# Side-chain swaps in a minibinder against a Streptomyces STAS domain-containing protein

The target was a STAS domain-containing protein from Streptomyces.

Target sequence: MLADMYVHTPAVVTHAVEDEVFVVRVSGSLDHDSAPLLEEACALAKDSGAPRTVIDLSLADFADSTVLHVLLAAQRDHHRQDRKLIVAGPFHEVVRRLFEVTGTAGYFTLADNVPRALEG

Starting minibinder sequence: MKIDKRFKRYARYLMERNSKETADKIEALVIIYDIFYVQGIQDEELRERMLSKQGVTKEEFEKIMKKLEKGYKKWLKKR

Modelled complex:
């Protein structure tokens, strides 16, 4: 595998409030080195008080167990606060496989894309 | 046991030498171990659900992971 060329794409995590929904957008490789960026965005969503958070993974081309850990923690935090977390695709094959292999797809609220997640 | 880049290479080595079904199981069990034992997420219900999907009890899981660790240590010595 050409790990240095394909696995080490710098992740970018941005956030904004759209229609009272806190939207987190992720691109690149979500792994151990970049997971803190996603954690920070989730913490900001928590502090914002927005009733709904959408995490857009449509441009994420890699994710591992560290990212799954962050998503699981975020889901738990939203549930405790009666806030909704939606994870939006379309998902890259690697990301989709992570959910399928672990059996966690049913644990999350998944949307086909951000527009669908915002309707919710 | 640490789930670092070197261990992940060992896990991939095993996955490539097994059926797709067995390889998927190895991958899932390594992920479960990383989440609940290395990263330390505190959610017993989720752990049980994920282990149940793989058809293993917690006791069987721990035995499997010990075997993987032993094989990993032998693999490292061969470098």
């Amino acid at each position: 595998m050409l790990a240095d060329m394909y696995v080490h794409t710098p992740a970018v995590v941005t956030h904004a409030v759209e229609d009272e929904v806190f939207v987190v957008r992720v691109s690149g490789s979500l792994d151990h080195d970049s997971a803190p960026l996603l954690e920070e965005a989730c913490a900001l969503a928590k502090d914002s008080g927005a009733p709904r958070t959408v995490i857009d993974l449509s441009l994420a081309d890699f994710a591992d167990s560290t990212v799954l850990h962050v998503l699981l923690a975020a889901q738990r935090d939203h549930h405790r606060q009666d806030r909704k977390l939606i994870v939006a695709g379309p998902f890259h094959e690697v990301v989709r496989r992570l959910f399928e292999v672990t059996g966690t797809a049913g644990y999350f609220t998944l949307a086909d894309n951000v527009p669908r997640a915002l309707e919710g | 046991m640490k789930i670092d880049k070197r261990f992940k290479r060992y896990a991939r080595y095993l996955m490539e030498r097994n059926s797709k079904e067995t390889a998927d199981k190895i991958e899932a069990l390594v992920i479960i171990y990383d989440i609940f034992y290395v990263q330390g997420i505190q959610d017993e219900e989720l752990r049980e659900r994920m282990l149940s999907k793989q058809g293993v009890t917690k006791e069987e899981f721990e035995k499997i992971m010990k075997k993987l660790e032993k094989g990993y240590k032998k693999w490292l010595k061969k470098r």

All structures and effects on binding described here were predicted by computation, and none was measured in an experiment.

## The binder's loop and its first and second helices

The first design carried I41->F in a binder loop, where isoleucine had rested against H69 and L72 of a target helix. It outperformed the starting sequence in silico by a wide margin and became the baseline. Phenylalanine kept both contacts and extended to target A73 and R76, while binder I35 and K53 gained contacts with target H69 and T102, respectively. The broad, nonpolar ring probably covered this helical surface more fully.

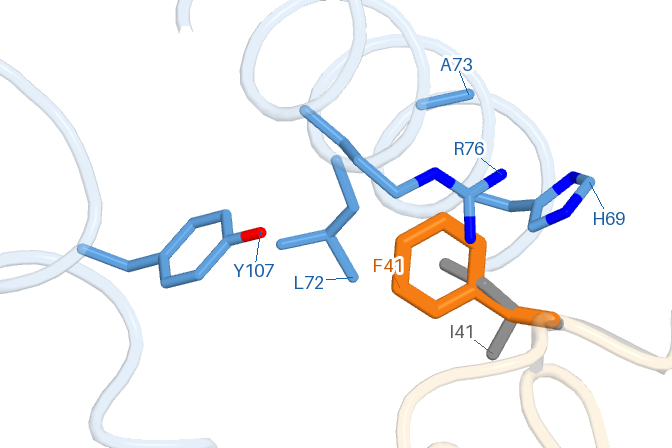
The I41->F swap, with the old side chain in gray, the new one in orange, and target H69, L72, A73, R76 and Y107 in blue. These views use one predicted model apiece and draw its polar contacts as dashes; only those that persist from model to model count as bonds in the text.

In the binder's second helix, E27->A removed a glutamate that formed a salt bridge with target R97 and touched M1 and V101. The ranking hardly moved, and the baseline was retained. Alanine made no lasting contact, so the bridge appeared dispensable, perhaps because binder D24 also paired with that arginine.

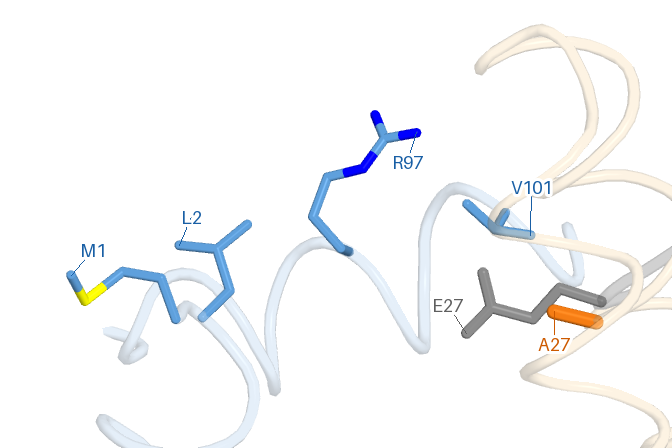
The E27->A swap beside target M1, L2, R97 and V101.

The swap R9->K, in the first helix, replaced an arginine that only grazed target D4. This design ranked level with the baseline and was not adopted. Lysine preserved the charge without engaging the target, suggesting that the glancing contact had contributed little.

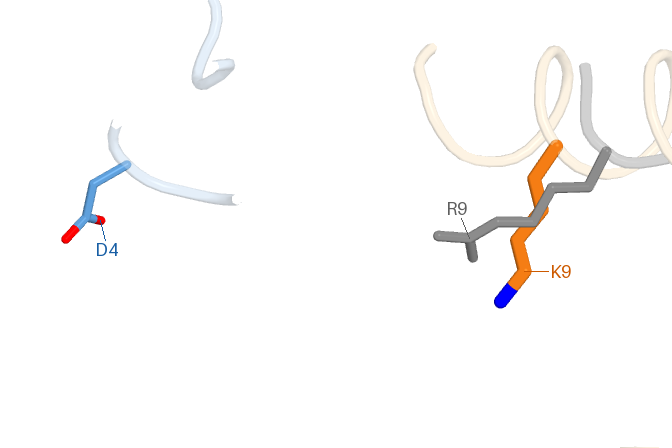
The R9->K swap near target D4.

## The loop against the target's H69 to R76 surface

With F41->Q, a polar amide replaced the ring lying across target H69, L72, A73 and R76. The modelled interaction got weaker. Glutamine merely brushed those residues, and the backbone hydrogen bond between binder Q42 and target R76 disappeared. A flexible, polar side chain seemed a poor substitute for the ring's packing surface.

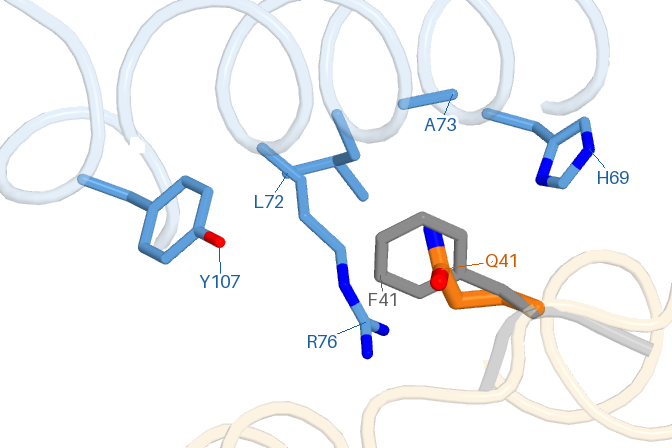
The F41->Q swap with target H69, L72, A73, R76 and Y107.

Next, F41->Y added a hydroxyl to the same ring on the same target helix. The design underperformed the baseline in silico. Tyrosine nevertheless kept the ring's contacts and hydrogen-bonded to the backbone of target L72, while binder E27 gained contact with target L2. The contacts did not explain the decline, although taking the hydroxyl out of water may have cost more than the new bond returned.

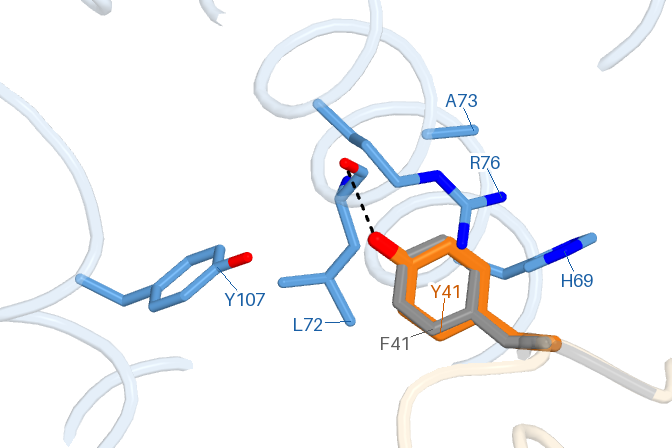
The F41->Y swap facing target H69, L72, A73, R76 and Y107.

The F41->R design put a long, positively charged side chain where phenylalanine had spanned target H69 to R76. It ranked far worse. Arginine reached only target H69 and L72, and binder I35 lost its hold on both. A charge was probably ill suited to this partly nonpolar patch near target R76, and F41 stayed in the baseline.

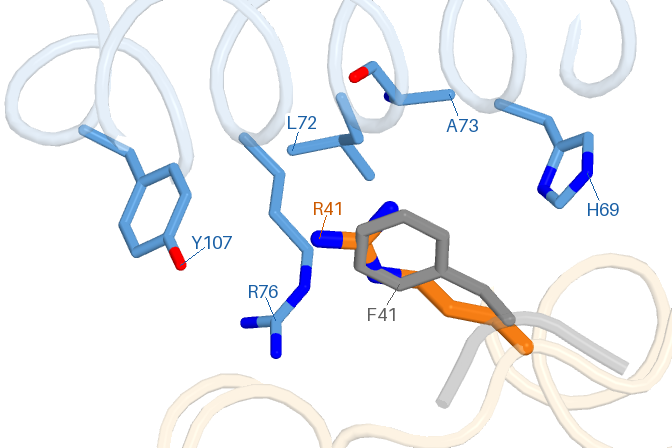
The F41->R swap alongside target H69, L72, A73, R76 and Y107.

## The third helix near target G103

In the binder's third helix, K53->H exchanged a lysine that lay against target T102 and G103. The modelled interaction grew stronger, and the baseline now carried I41->F + K53->H. Histidine preserved both contacts and added a hydrogen bond to the backbone of target E100. Its compact ring may have presented a bonding group more precisely than flexible lysine could.

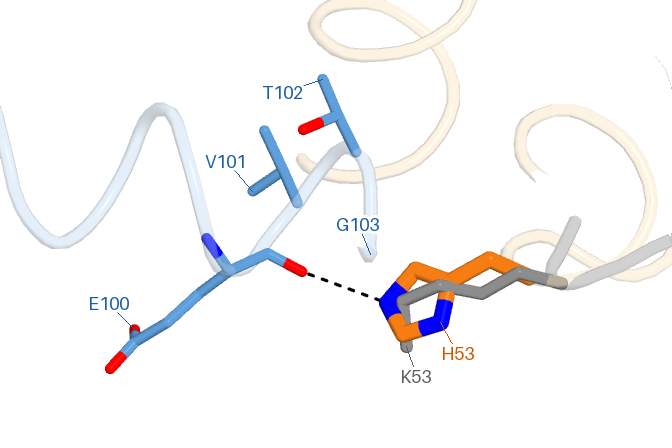
The K53->H swap with target E100, V101, T102 and G103.

## Around the target's N-terminus and R97

The swap K5->Y altered a first-helix lysine that had no persistent partner on the target. It was expected neither to help nor to hurt, and was not kept. Tyrosine did settle against target D4, but packing on a charged residue near the chain's end apparently offered little.

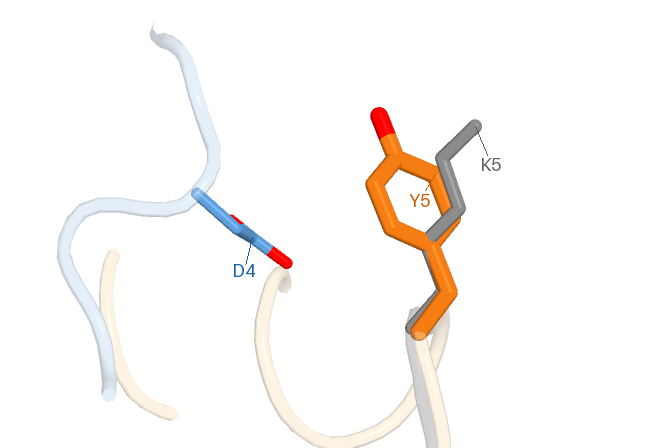
The K5->Y swap beside target D4.

Farther along that helix, M15->L replaced a methionine in light contact with target L2 and R97. The design ranked worse. Leucine still skimmed L2 but no longer reached R97. So small a contact change left the cause uncertain, though the longer, unbranched methionine may have fitted the space better.

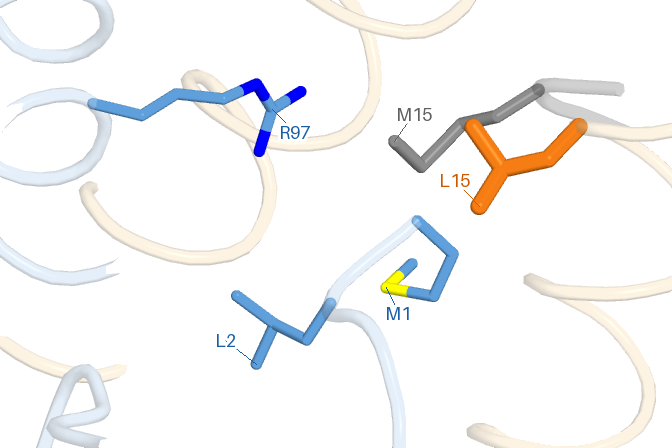
The M15->L swap near target M1, L2 and R97.

M15->E introduced a negative charge in place of the same methionine, at the fringe of target L2 and R97. This swap was predicted to hurt binding. Glutamate formed no stable contact, even with the arginine. Together with the leucine result, this suggested that both the shape and the nonpolar character of methionine mattered.

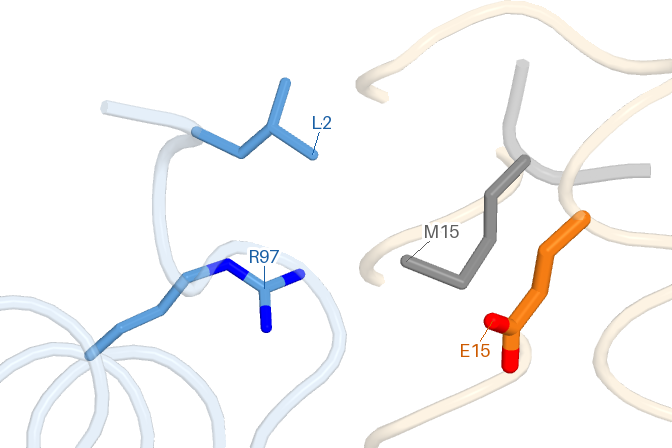
The M15->E swap with target L2 and R97.

The E27->Q design neutralized the glutamate that, in the current baseline, bridged to target R97 and also leaned on L2 and V101. The modelled interaction was essentially unchanged, and E27 remained. Glutamine retained only target V101, which binder H53 now touched as well. As with alanine, losing this salt bridge seemed to cost little.

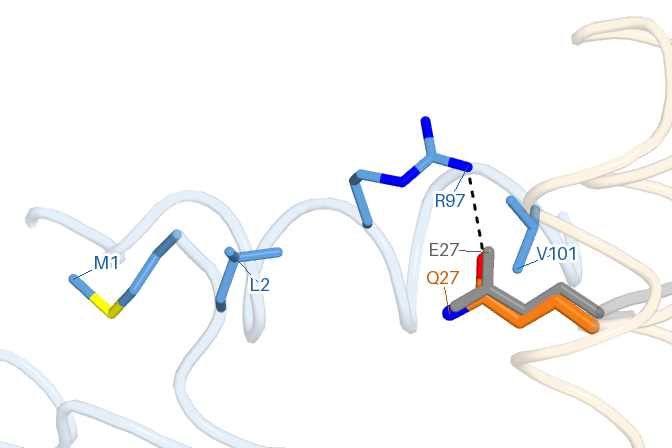
The E27->Q swap among target M1, L2, R97 and V101.

## The loop and the adjoining third helix

Back in the loop, F41->T substituted a small, polar residue for the ring covering target H69, L72, A73 and R76. It underperformed heavily in silico. Threonine made only faint contact with H69 and R76, and binder I35, Q42 and M50 lost their respective links to target H69, R76 and T102. Like the original isoleucine, it branches close to the backbone and probably lacked the reach to cover the patch.

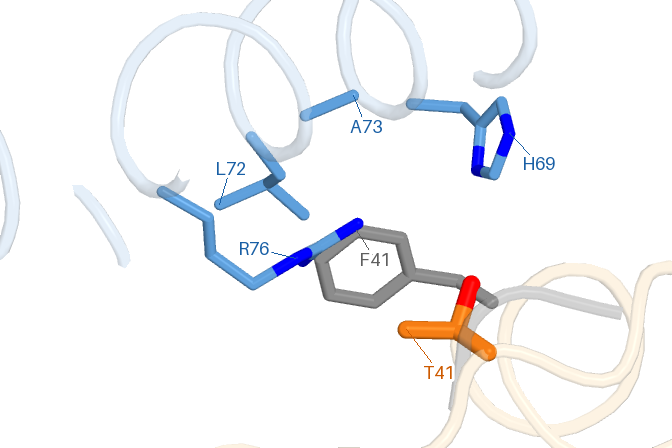
The F41->T swap facing target H69, L72, A73 and R76.

F41->L kept the position hydrophobic but removed the aromatic ring from that same target surface. The design ranked below the baseline. Leucine packed against target H69, L72 and A73 but missed R76, and binder D24 lost contact with target V101. Hydrophobicity alone therefore seemed insufficient without the breadth of the phenyl ring.

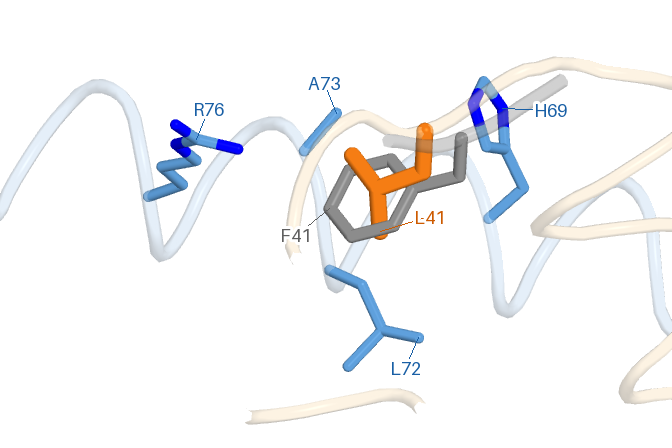
The F41->L swap with target H69, L72, A73 and R76.

In the third helix, R49->W placed a bulky indole where arginine had just reached target Y107. The modelled interaction became much weaker. Tryptophan hydrogen-bonded to the backbone of target G103 and lay against G106. However, binder M50 and H53 both lost contact with target T102, and H53 gave up its bond to target E100. Accommodating the large ring probably displaced more valuable interactions than it supplied.

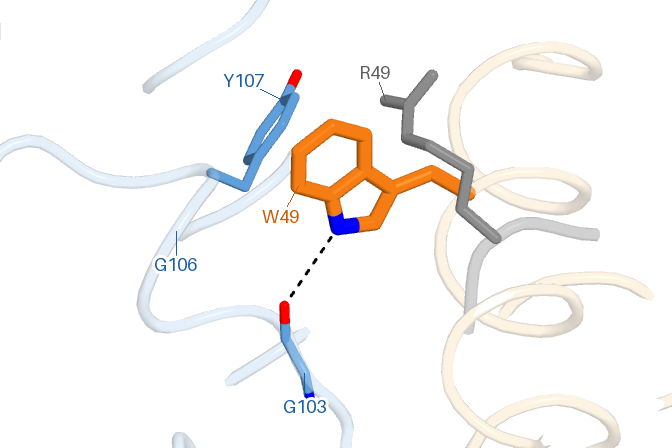
The R49->W swap beside target G103, G106 and Y107.

## Along the first and second helices

The conservative swap K5->R changed a binder lysine that stood clear of the target. The design performed about as well as the baseline in silico and was set aside. Arginine found no lasting partner either, which, with the tyrosine result, pointed to a tolerant peripheral position.

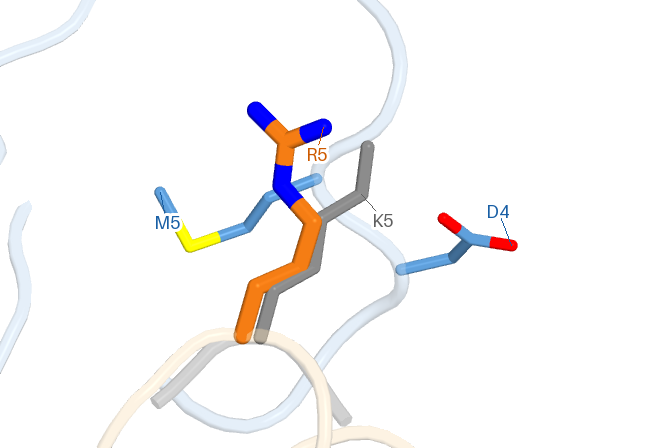
The K5->R swap near target D4 and M5.

A23->I enlarged a second-helix alanine that had no regular contact with the target. The resulting design ranked far worse. Isoleucine also stayed off the target, and the only contact lost was between binder D24 and target V101. That hardly accounted for so large a drop; the added bulk may have disturbed packing within the binder.

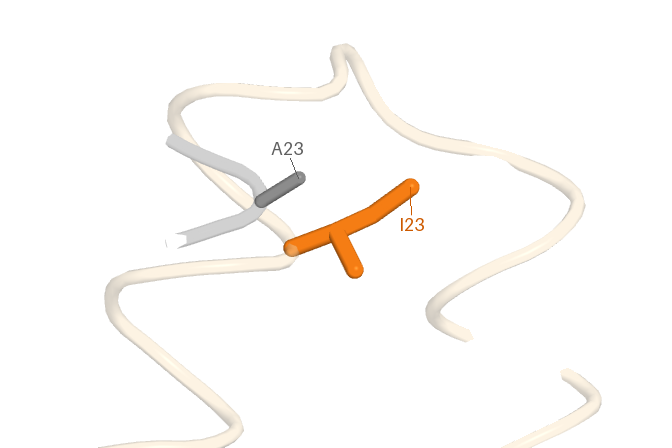
The A23->I swap, with no target residue close enough to be drawn.

With I31->Y, a large aromatic residue replaced an isoleucine seated against target S65, L98 and T102. The swap was expected to hurt binding. Tyrosine kept those partners and added target L2, but binder D24 and H53 parted from target V101 and T102, respectively. The ring may have been too large to fit without shifting its neighbours.

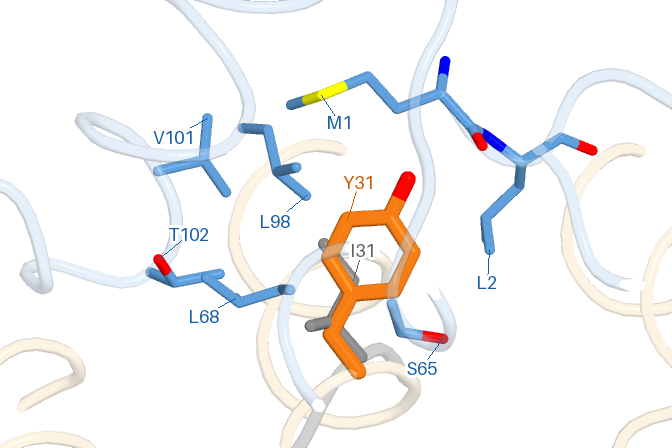
The I31->Y swap among target residues including L2, S65, L98, V101 and T102.

I31->L changed only the branching of the side chain that met target S65, L98 and T102. In silico, the design underperformed by a large margin. Leucine touched the same residues, so the contacts offered no explanation. Taken with the tyrosine result, this implied that the site favored the particular shape of isoleucine.

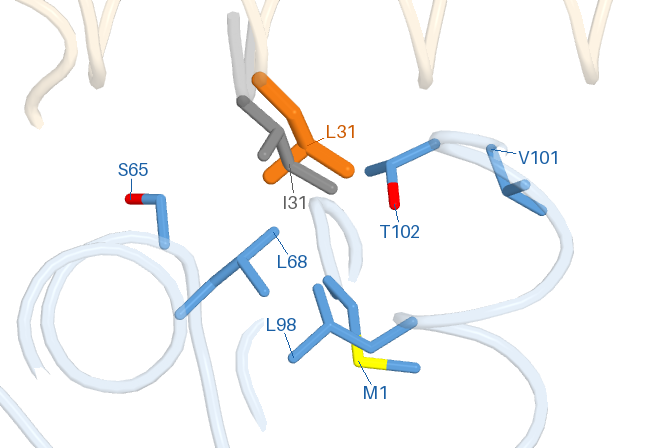
The I31->L swap among target residues including S65, L68, L98 and T102.

At the adjacent position, V30->E put a carboxylate in place of a valine resting on target L2. The modelled interaction weakened. Glutamate did not engage the target, and the salt bridge between binder K8 and target D64 was lost. The charge probably made a poor partner for leucine and may also have drawn K8 away.

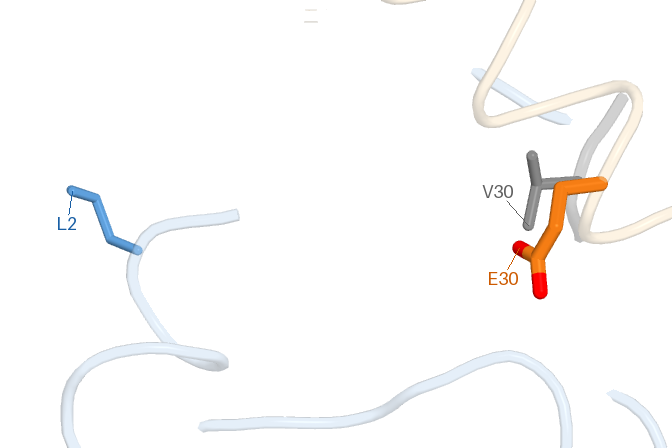
The V30->E swap beside target L2.

## The interface as a whole

The best design carried I41->F + K53->H. It ranked far better than the starting minibinder, and its interface was predicted with confidence.

Final sequence: MKIDKRFKRYARYLMERNSKETADKIEALVIIYDIFYVQGFQDEELRERMLSHQGVTKEEFEKIMKKLEKGYKKWLKKR

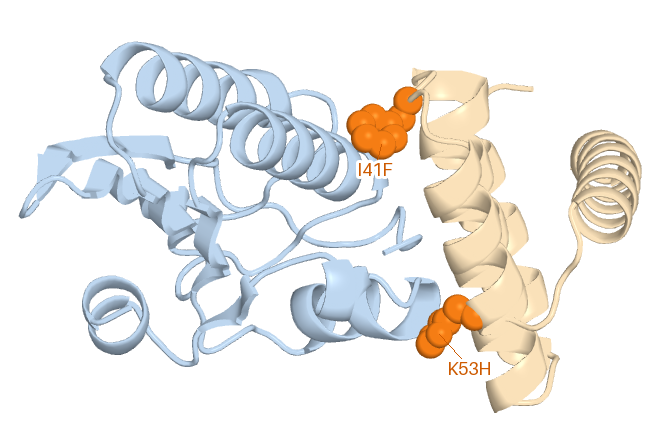
The final complex, with the target in pale blue, the binder in pale orange, and the side chains from I41->F + K53->H as orange spheres.

The predictions favored a broad, nonpolar ring at binder position 41, covering target H69, L72, A73 and R76; phenylalanine outranked every aliphatic, polar or charged alternative tried, including tyrosine. They also favored histidine at position 53, bonded to the backbone of target E100, and isoleucine at position 31, against target S65, L98 and T102. Binder I35, L46 and M50 supplied further nonpolar packing, while K8, D24, D34, Q42 and Q54 provided salt bridges or hydrogen bonds, although none of these was tested by a swap.

Elsewhere on the binder, the models preferred keeping M15, A23, V30 and R49, and were indifferent to the swaps tried at positions 5, 9 and 27. They argued against negative charge at positions 15 and 30, added bulk at 23, 31 and 49, and even a conservative leucine at 15 or 31. An extra contact did not by itself strengthen predicted binding, particularly when existing packing around target V101 and T102 was lost in exchange.